User: The target is a bacterial response regulator.

Target sequence: MITRAIEILLVEDNPGDARLTLEAFKEGKVINNVTVVRDGVEAMAYLRRQQPYSEAKHPDIILLDLNLPRKDGREVLAEIKSDEHLRQIPVVVLTTSTAEEDIARAYSSHANCYISKPVDLEQFLRVASSIESFWLNFVKLPHGAVDV

Starting minibinder: QKSPDELVIILFLESDDEEEIRKNVRALYEAVGDITIKFHKNGPNSFTIIIRVKGSAITREVYIKLLRFVIRMLLQ

Structure prediction before any mutation:
Amino acid sequence: MITRAIEILLVEDNPGDARLTLEAFKEGKVINNVTVVRDGVEAMAYLRRQQPYSEAKHPDIILLDLNLPRKDGREVLAEIKSDEHLRQIPVVVLTTSTAEEDIARAYSSHANCYISKPVDLEQFLRVASSIESFWLNFVKLPHGAVDV
Amino acid sequence: QKSPDELVIILFLESDDEEEIRKNVRALYEAVGDITIKFHKNGPNSFTIIIRVKGSAITREVYIKLLRFVIRMLLQ
């Protein structure tokens, strides 16, 4: 039996969010290789095996943050899905847009998954943890959030 | 309170094995708890899964479990 690593391309500008995503793959049972690129120009060069990525492996899945500093992540998504050789790769879109706009866009796009996250997820997780610990120990839990 | 700081996942799946999807969704719910999962069948082999996590329930472990779930479902 031959097992090969799952090749994951992460397009993420935020170092904290990238590190958090990399943690998700550390303790898994599945062998994986995660390549991180920080802008859409570099992402397309990687996917098209252009220098310096002439030896790049074809990703099994792409994690694409829409909040990229140079090239709009939406343009990257469109380029991936219009390319005959790339369009089959599952794409998970990471976004900070409001849920209503993201839901409509998700149904009209070719992305396989949308994840709407707080801005700077790692920083948010640190703040949320501090607030939860303080309130649980000294005050009642806040009310407010409701299920969809 | 301000707009909720929530984690929302919208997952679109193509599969001929609905029972396997439902099994994985149930397992995710049992493993994470404190999340809302909506499962919708769009057609015979087309499914949408919507996962919502309130800000107060978002932890590093929850995020990692959810991301692993998404990747597993998309690669199966």
């Amino acid at each position: 039996m031959i097992t090969r690593a799952i090749e994951i391309l992460l397009v993420e500008d935020n170092p904290g969010d990238a590190r958090l995503t990399l943690e998700a793959f550390k303790e898994g049972k599945v062998i994986n290789n995660v390549t991180v690129v920080r802008d859409g120009v570099e992402a397309m060069a990687y996917l098209r095996r252009q220098q310096p990525y002439s030896e790049a492996k074809h990703p099994d899945i792409i994690l694409l943050d829409l909040n990229l500093p140079r090239k709009d992540g939406r343009e990257v998504l469109a380029e991936i899905k219009s390319d005959e050789h790339l369009r089959q790769i599952p794409v998970v879109v990471l976004t900070t847009s409001t849920a209503e706009e993201d839901i409509a866009r998700a149904y009209s796009s070719h992305a396989n998954c949308y994840i709407s996250k707080p801005v700077d997820l790692e920083q948010f997780l640190r703040v949320a943890s501090s607030i939860e610990s303080f309130w649980l120990n000294f005050v009642k839990l806040p009310h407010g959030a409701v299920d969809v | 309170q301000k707009s909720p700081d929530e984690l929302v996942i919208i997952l679109f799946l193509e599969s001929d094995d609905e029972e396997e999807i439902r099994k994985n969704v149930r397992a995710l719910y049992e493993a994470v708890g404190d999340i809302t999962i909506k499962f919708h069948k769009n057609g015979p082999n087309s499914f949408t899964i919507i996962i919502r996590v309130k800000g107060s329930a978002i932890t590093r472990e929850v995020y990692i479990k959810l991301l692993r779930f998404v990747i597993r479902m998309l690669l199966q």

All structures and effects on binding discussed here are computed, not measured.

What does D5N+I58V do to the binder?

Advisor: The prediction is essentially unchanged. Both loop positions still lie against the target's F124, and the shorter V58 also reaches L125. That contact apparently needs neither the charge of D5 nor the full bulk of I58. The starting design remains the template.

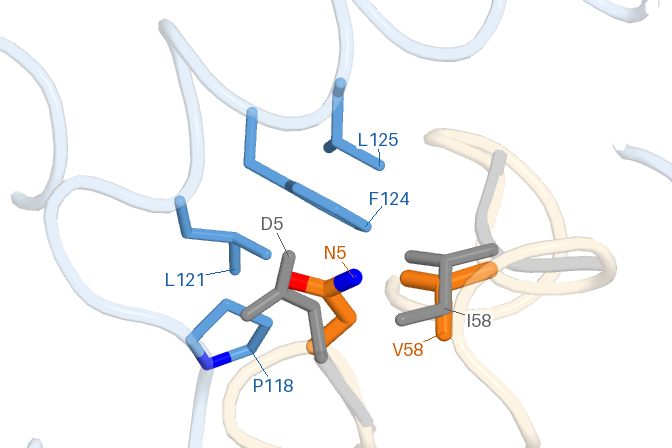
I58V and D5N near target F124 and L125, with old side chains gray, new ones orange and target residues blue. The close-ups each come from a single predicted structure, whose polar contacts are dashed; the text goes by what most predictions agree on, which may be fewer bonds.

User: What about Q1S+R60K?

Advisor: It performs about the same in silico, so the template stays. Binder position 1 has no steady contact either way. R60, on helix 2, rests against target L20 and forms salt bridges with E23 and E122. Lysine loses the E122 bridge but keeps the L20 contact and the E23 bridge, which may be enough.

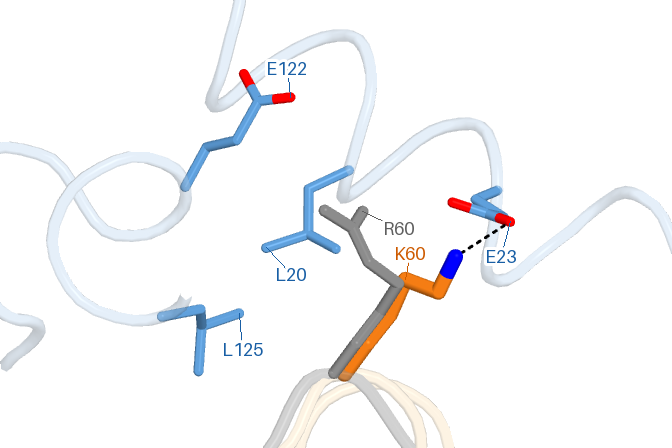
R60K with target L20, E23 and E122.

User: And L11K+R60M?

Advisor: This is expected to be a much weaker binder and is dropped. In the template, L11 on strand 1 lies against target C113, while R60 pairs with the glutamates. The variant cannot be placed reliably, so its contacts are unknown. Putting a charge at a nonpolar contact or removing the salt bridges could each be costly.

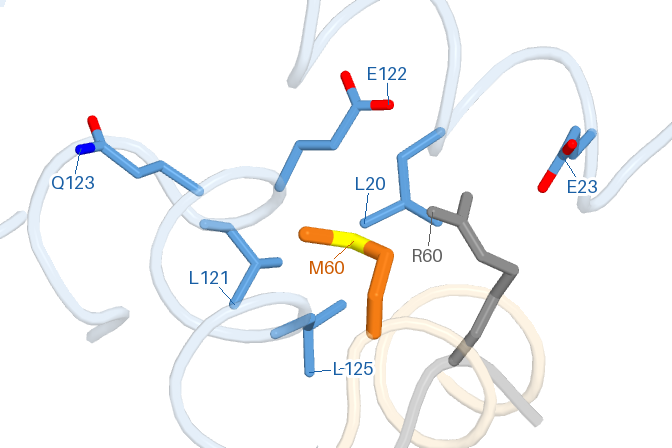
R60M near target L20, E23 and E122, with the variant laid onto the template's pose.

User: How does R52G+G55Q+Y63I+R68K fare?

Advisor: It comes out far behind in the prediction, and the binder shifts on the target. On helix 2, Y63 touches target L20 and L121, whereas isoleucine finds no steady partner. R68 hydrogen-bonds to the backbone of target A24, but lysine lies against G28 and V30 instead. G52 only grazes target L121, Q55 loses glycine's faint contact with F124, and R60's bridge to E122 disappears. The helix seems to lose its anchoring, though no single substitution can be blamed. None is kept.

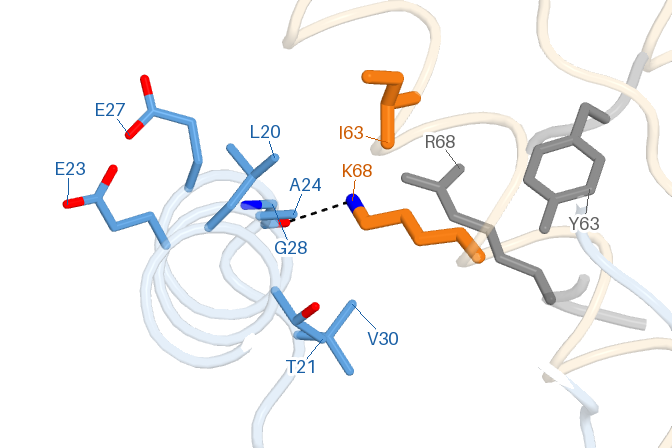
R68K and Y63I with target L20, A24, G28 and V30.

User: What happens with I50T?

Advisor: It outperforms the template in silico and replaces it. I50, on strand 3, only brushes target Y107, and the smaller, more polar threonine has no steady target contact. The contacts do not explain the gain.

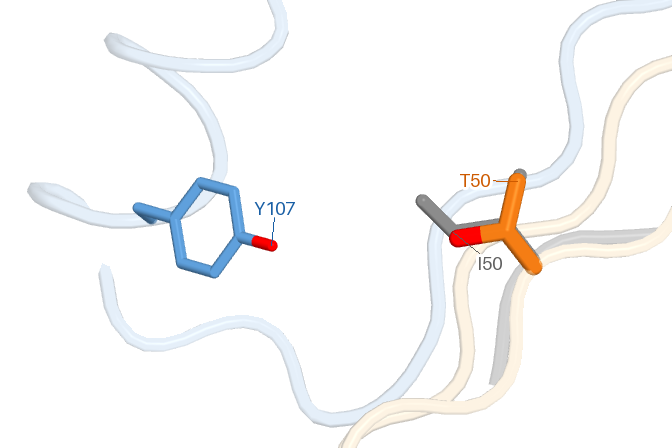
I50T with target Y107.

User: What does S3P do?

Advisor: The predicted binding stays level, and the template keeps serine. Neither residue holds a steady contact from this N-terminal loop, which may be why a rigid proline is tolerated.

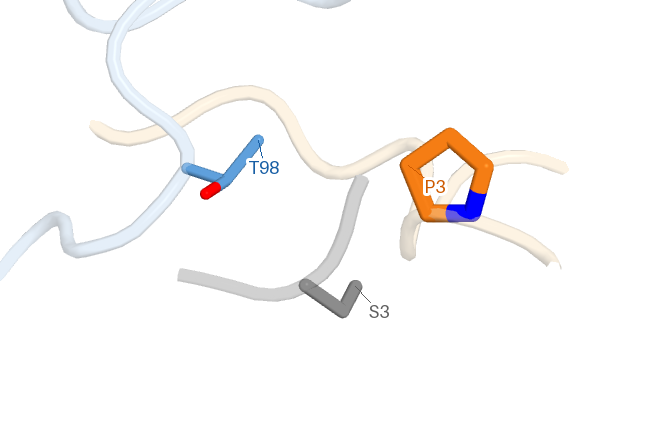
S3P near target T98, with the old binder laid onto the new pose.

User: And L74I?

Advisor: It ties with the template in the prediction and is not adopted. At the end of helix 2, isoleucine meets the same target residues as leucine: I61, P90 and N112. The neighbouring L75 loses touch with target D60, but either aliphatic shape appears to fit.

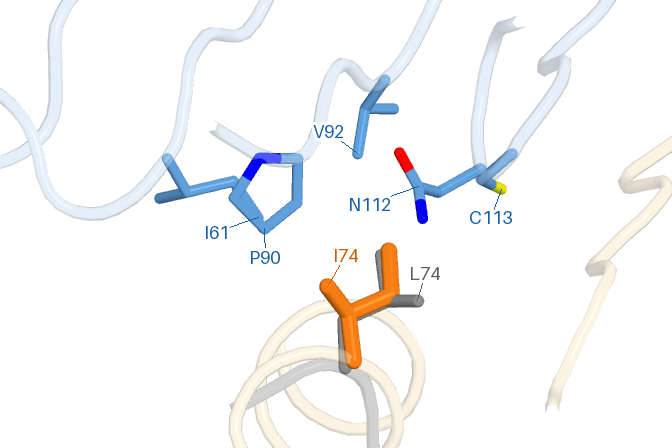
L74I with target I61, P90 and N112.

User: What about K2R+L67R?

Advisor: The pair underperforms badly in silico and is discarded. L67, midway along helix 2, sits against target T21 and A24, while arginine only skims T21, L63 and L94. K2's contacts with target S116 and K117 give way to a faint one with Q123. The binder moves, pulling R60 and Y63 off target L20. A long, charged side chain in largely nonpolar surroundings is the likelier cause, although L67R is not tested alone.

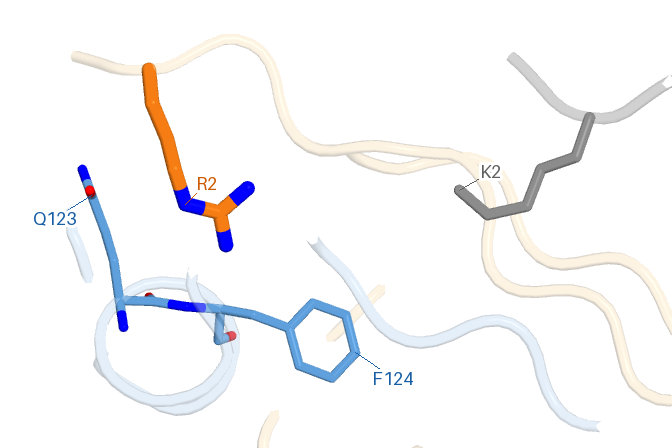
K2R near target Q123 and F124, with the old binder laid onto the new pose.

User: How does K2N compare?

Advisor: No real change is predicted, so the template stands. Asparagine leaves target S116 and K117 and settles against T98. Lysine's contacts therefore look dispensable, which adds to the suspicion of L67R in the previous step.

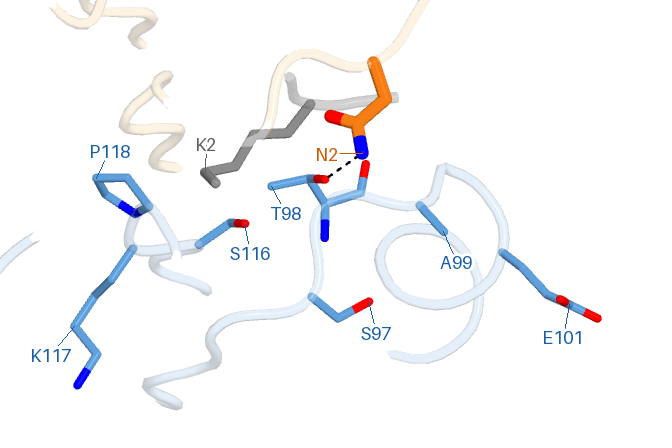
K2N with target T98, S116 and K117.

User: What comes of P4R+E6D+F12K+L67Y?

Advisor: A far weaker binder is expected, and the template is retained. R4 loses proline's light touch on target P118, while D6 makes a hydrogen bond to S116 involving the backbone. F12, on strand 1, lies against target Y107 and N112. Lysine keeps the backbone pairing with N112 and adds hydrogen bonds to the backbone of A106, Y107 and S109. Y67 leaves target T21 and A24 for L94 and I115, and the pose shifts. Tyrosine may be too bulky there, but the four effects cannot be separated.

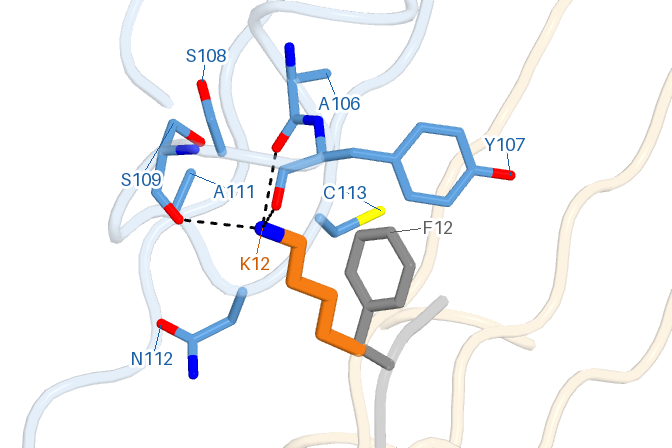
F12K with target A106, Y107, S109 and N112.

User: And P4R by itself?

Advisor: It comes out even in the prediction and is not carried forward. Proline grazes target P118, and arginine is similarly peripheral, brushing T98, P118 and V119. The previous loss thus probably involves the other substitutions.

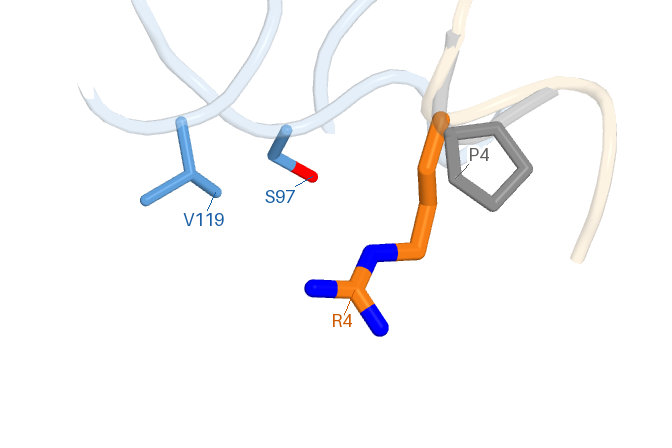
P4R with target S97 and V119.

User: What does L7I+L11M+E30R+I64A do?

Advisor: This combination is expected to be a stronger binder and becomes the template. On strand 1, I7 and M11 preserve the contacts with target K117 and C113. Position 30, on helix 1, has no steady target contact with either charge. A64 gives up target E23 but stays against A24, while I58 gains L125 and R68 gains F25. A smaller residue at 64 may let helix 2 settle more snugly, though the credit belongs to the set.

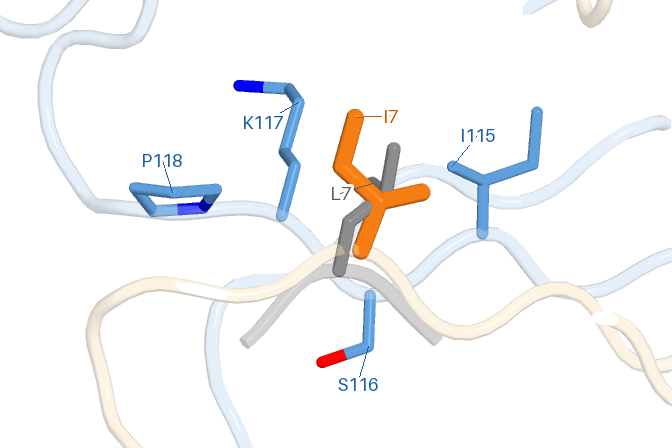
L7I with target I115, S116, K117 and P118.

User: How about G55L+I71V?

Advisor: It comes out ahead in the prediction, and both substitutions enter the template. Glycine at loop position 55 hardly reaches target F124, whereas leucine lies against both F124 and P118. V71, on helix 2, keeps isoleucine's contacts with target F25 and I61, and I7 moves from K117 to L121. Covering more nonpolar surface with L55 is a plausible reason, but neither change is isolated.

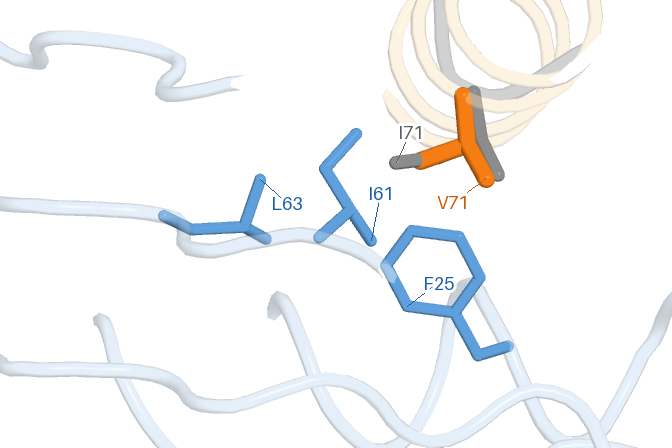
I71V with target F25, I61 and L63.

User: What is the effect of F39L?

Advisor: The modelled binding is about the same, so F39 stays. This strand 2 position has no steady target contact with either side chain. I7 regains target K117, to no evident benefit.

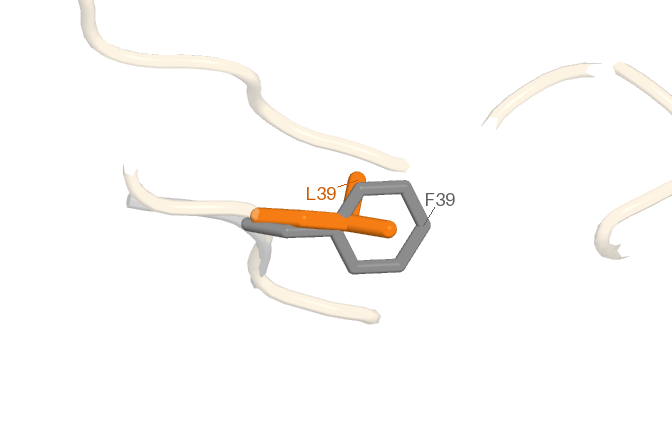
F39L, with no target residue close enough to be drawn.

User: And F12L+Y63E?

Advisor: It falls far behind in silico and is set aside. In the template, F12 pairs with target N112 through the backbone, and Y63 rests on L20 and L121. No trustworthy placement emerges for the variant. Leucine could in principle keep a backbone bond, so a carboxylate facing two leucines is the more suspect change, though that is unproven.

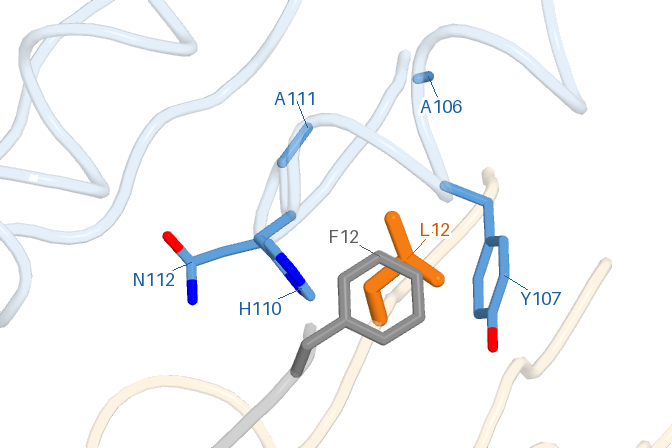
F12L with target A106, Y107 and N112.

User: What does Q1S do alone?

Advisor: It makes no appreciable difference to the prediction, and the template is unchanged. Glutamine at the binder's tip now brushes target T98, and serine loses that marginal contact at no apparent cost.

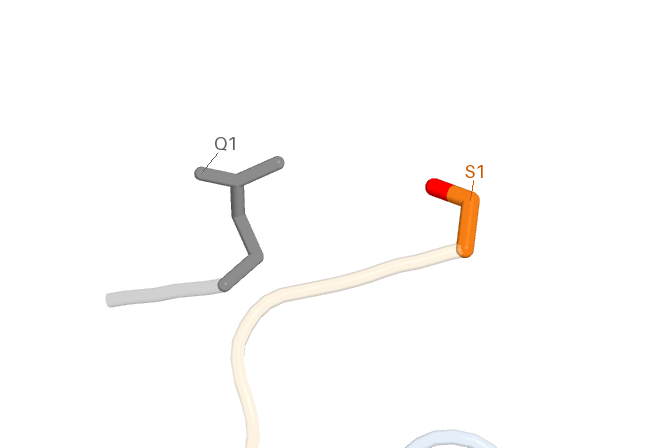
Q1S, with the old binder laid onto the new pose and no target residue close enough to be drawn.

User: How does F12M+R68Q+L74Y+L75Y fare?

Advisor: It underperforms in silico and is not kept. M12 retains the backbone pairing with target N112. Q68 still hydrogen-bonds to the backbone of A24 and touches F25, but loses G28. Both leucines at the end of helix 2 contact target I61, and neither tyrosine does, although Y74 gains P90, C113 and a hydrogen bond to the N112 backbone. The rings may fit this patch less well, but the other substitutions could contribute.

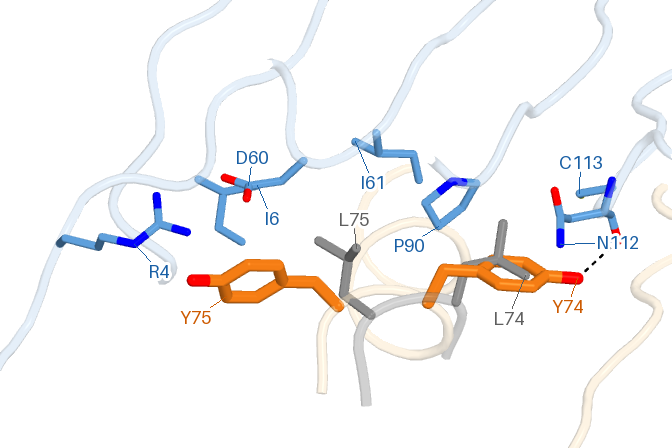
L74Y and L75Y with target I6, D60, I61, P90 and N112.

User: What about S3P on this template?

Advisor: Again the prediction is level, and serine stays. S3 just grazes target P118 and proline has no steady contact, consistent with a peripheral position.

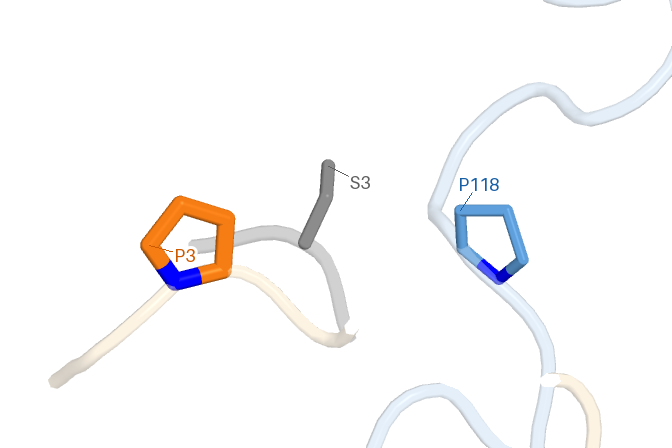
S3P with target P118.

User: Which design is best overall, and what does this target want?

Advisor: The best design carries L7I+L11M+E30R+I50T+G55L+I64A+I71V. It is expected to be a much stronger binder than the start, and its interface is predicted with confidence.

Final sequence: QKSPDEIVIIMFLESDDEEEIRKNVRALYRAVGDITIKFHKNGPNSFTITIRVKLSAITREVYAKLLRFVVRMLLQ

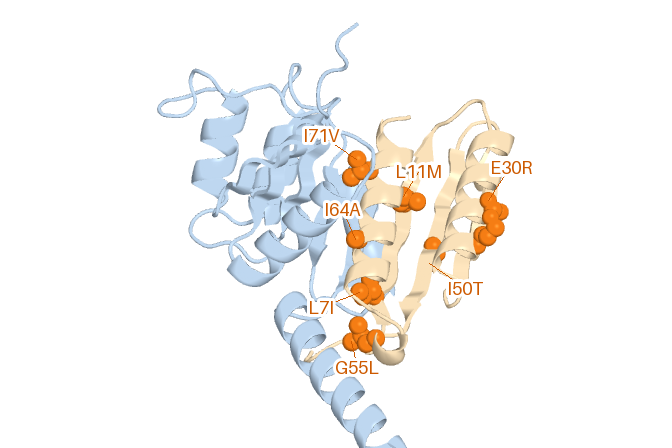
The final complex, with the target pale blue, the binder pale orange and side chains that differ from the start as orange spheres.

The predictions favor a strand and a helix working together. Binder positions 8, 10 and 12 pair through the backbone with target S116, Y114 and N112. Between them, nonpolar I9 and leucine or methionine at 11 meet target I115 and C113. Aliphatic residues at 7, 55 and 58 cover the target's P118, L121, F124 and L125.

On helix 2, the predictions favor arginine or lysine at 60 beside target E23, tyrosine at 63 against L20 and L121, and leucine at 67 against T21. Alanine suffices at 64, and R68 reaches the backbone of target A24. Aliphatic side chains at 70, 71, 74 and 75 suit the patch around target F25, I61 and V92. Threonine is favored over isoleucine at 50 for unclear reasons, while the N-terminal loop tolerates variation.

The changes to avoid appear only in combinations, so each is a caution: a charge at 11, 63 or 67, loss of the positive charge at 60, loss of the ring at 12 or 63, replacement of R68, and tyrosine at 67, 74 or 75.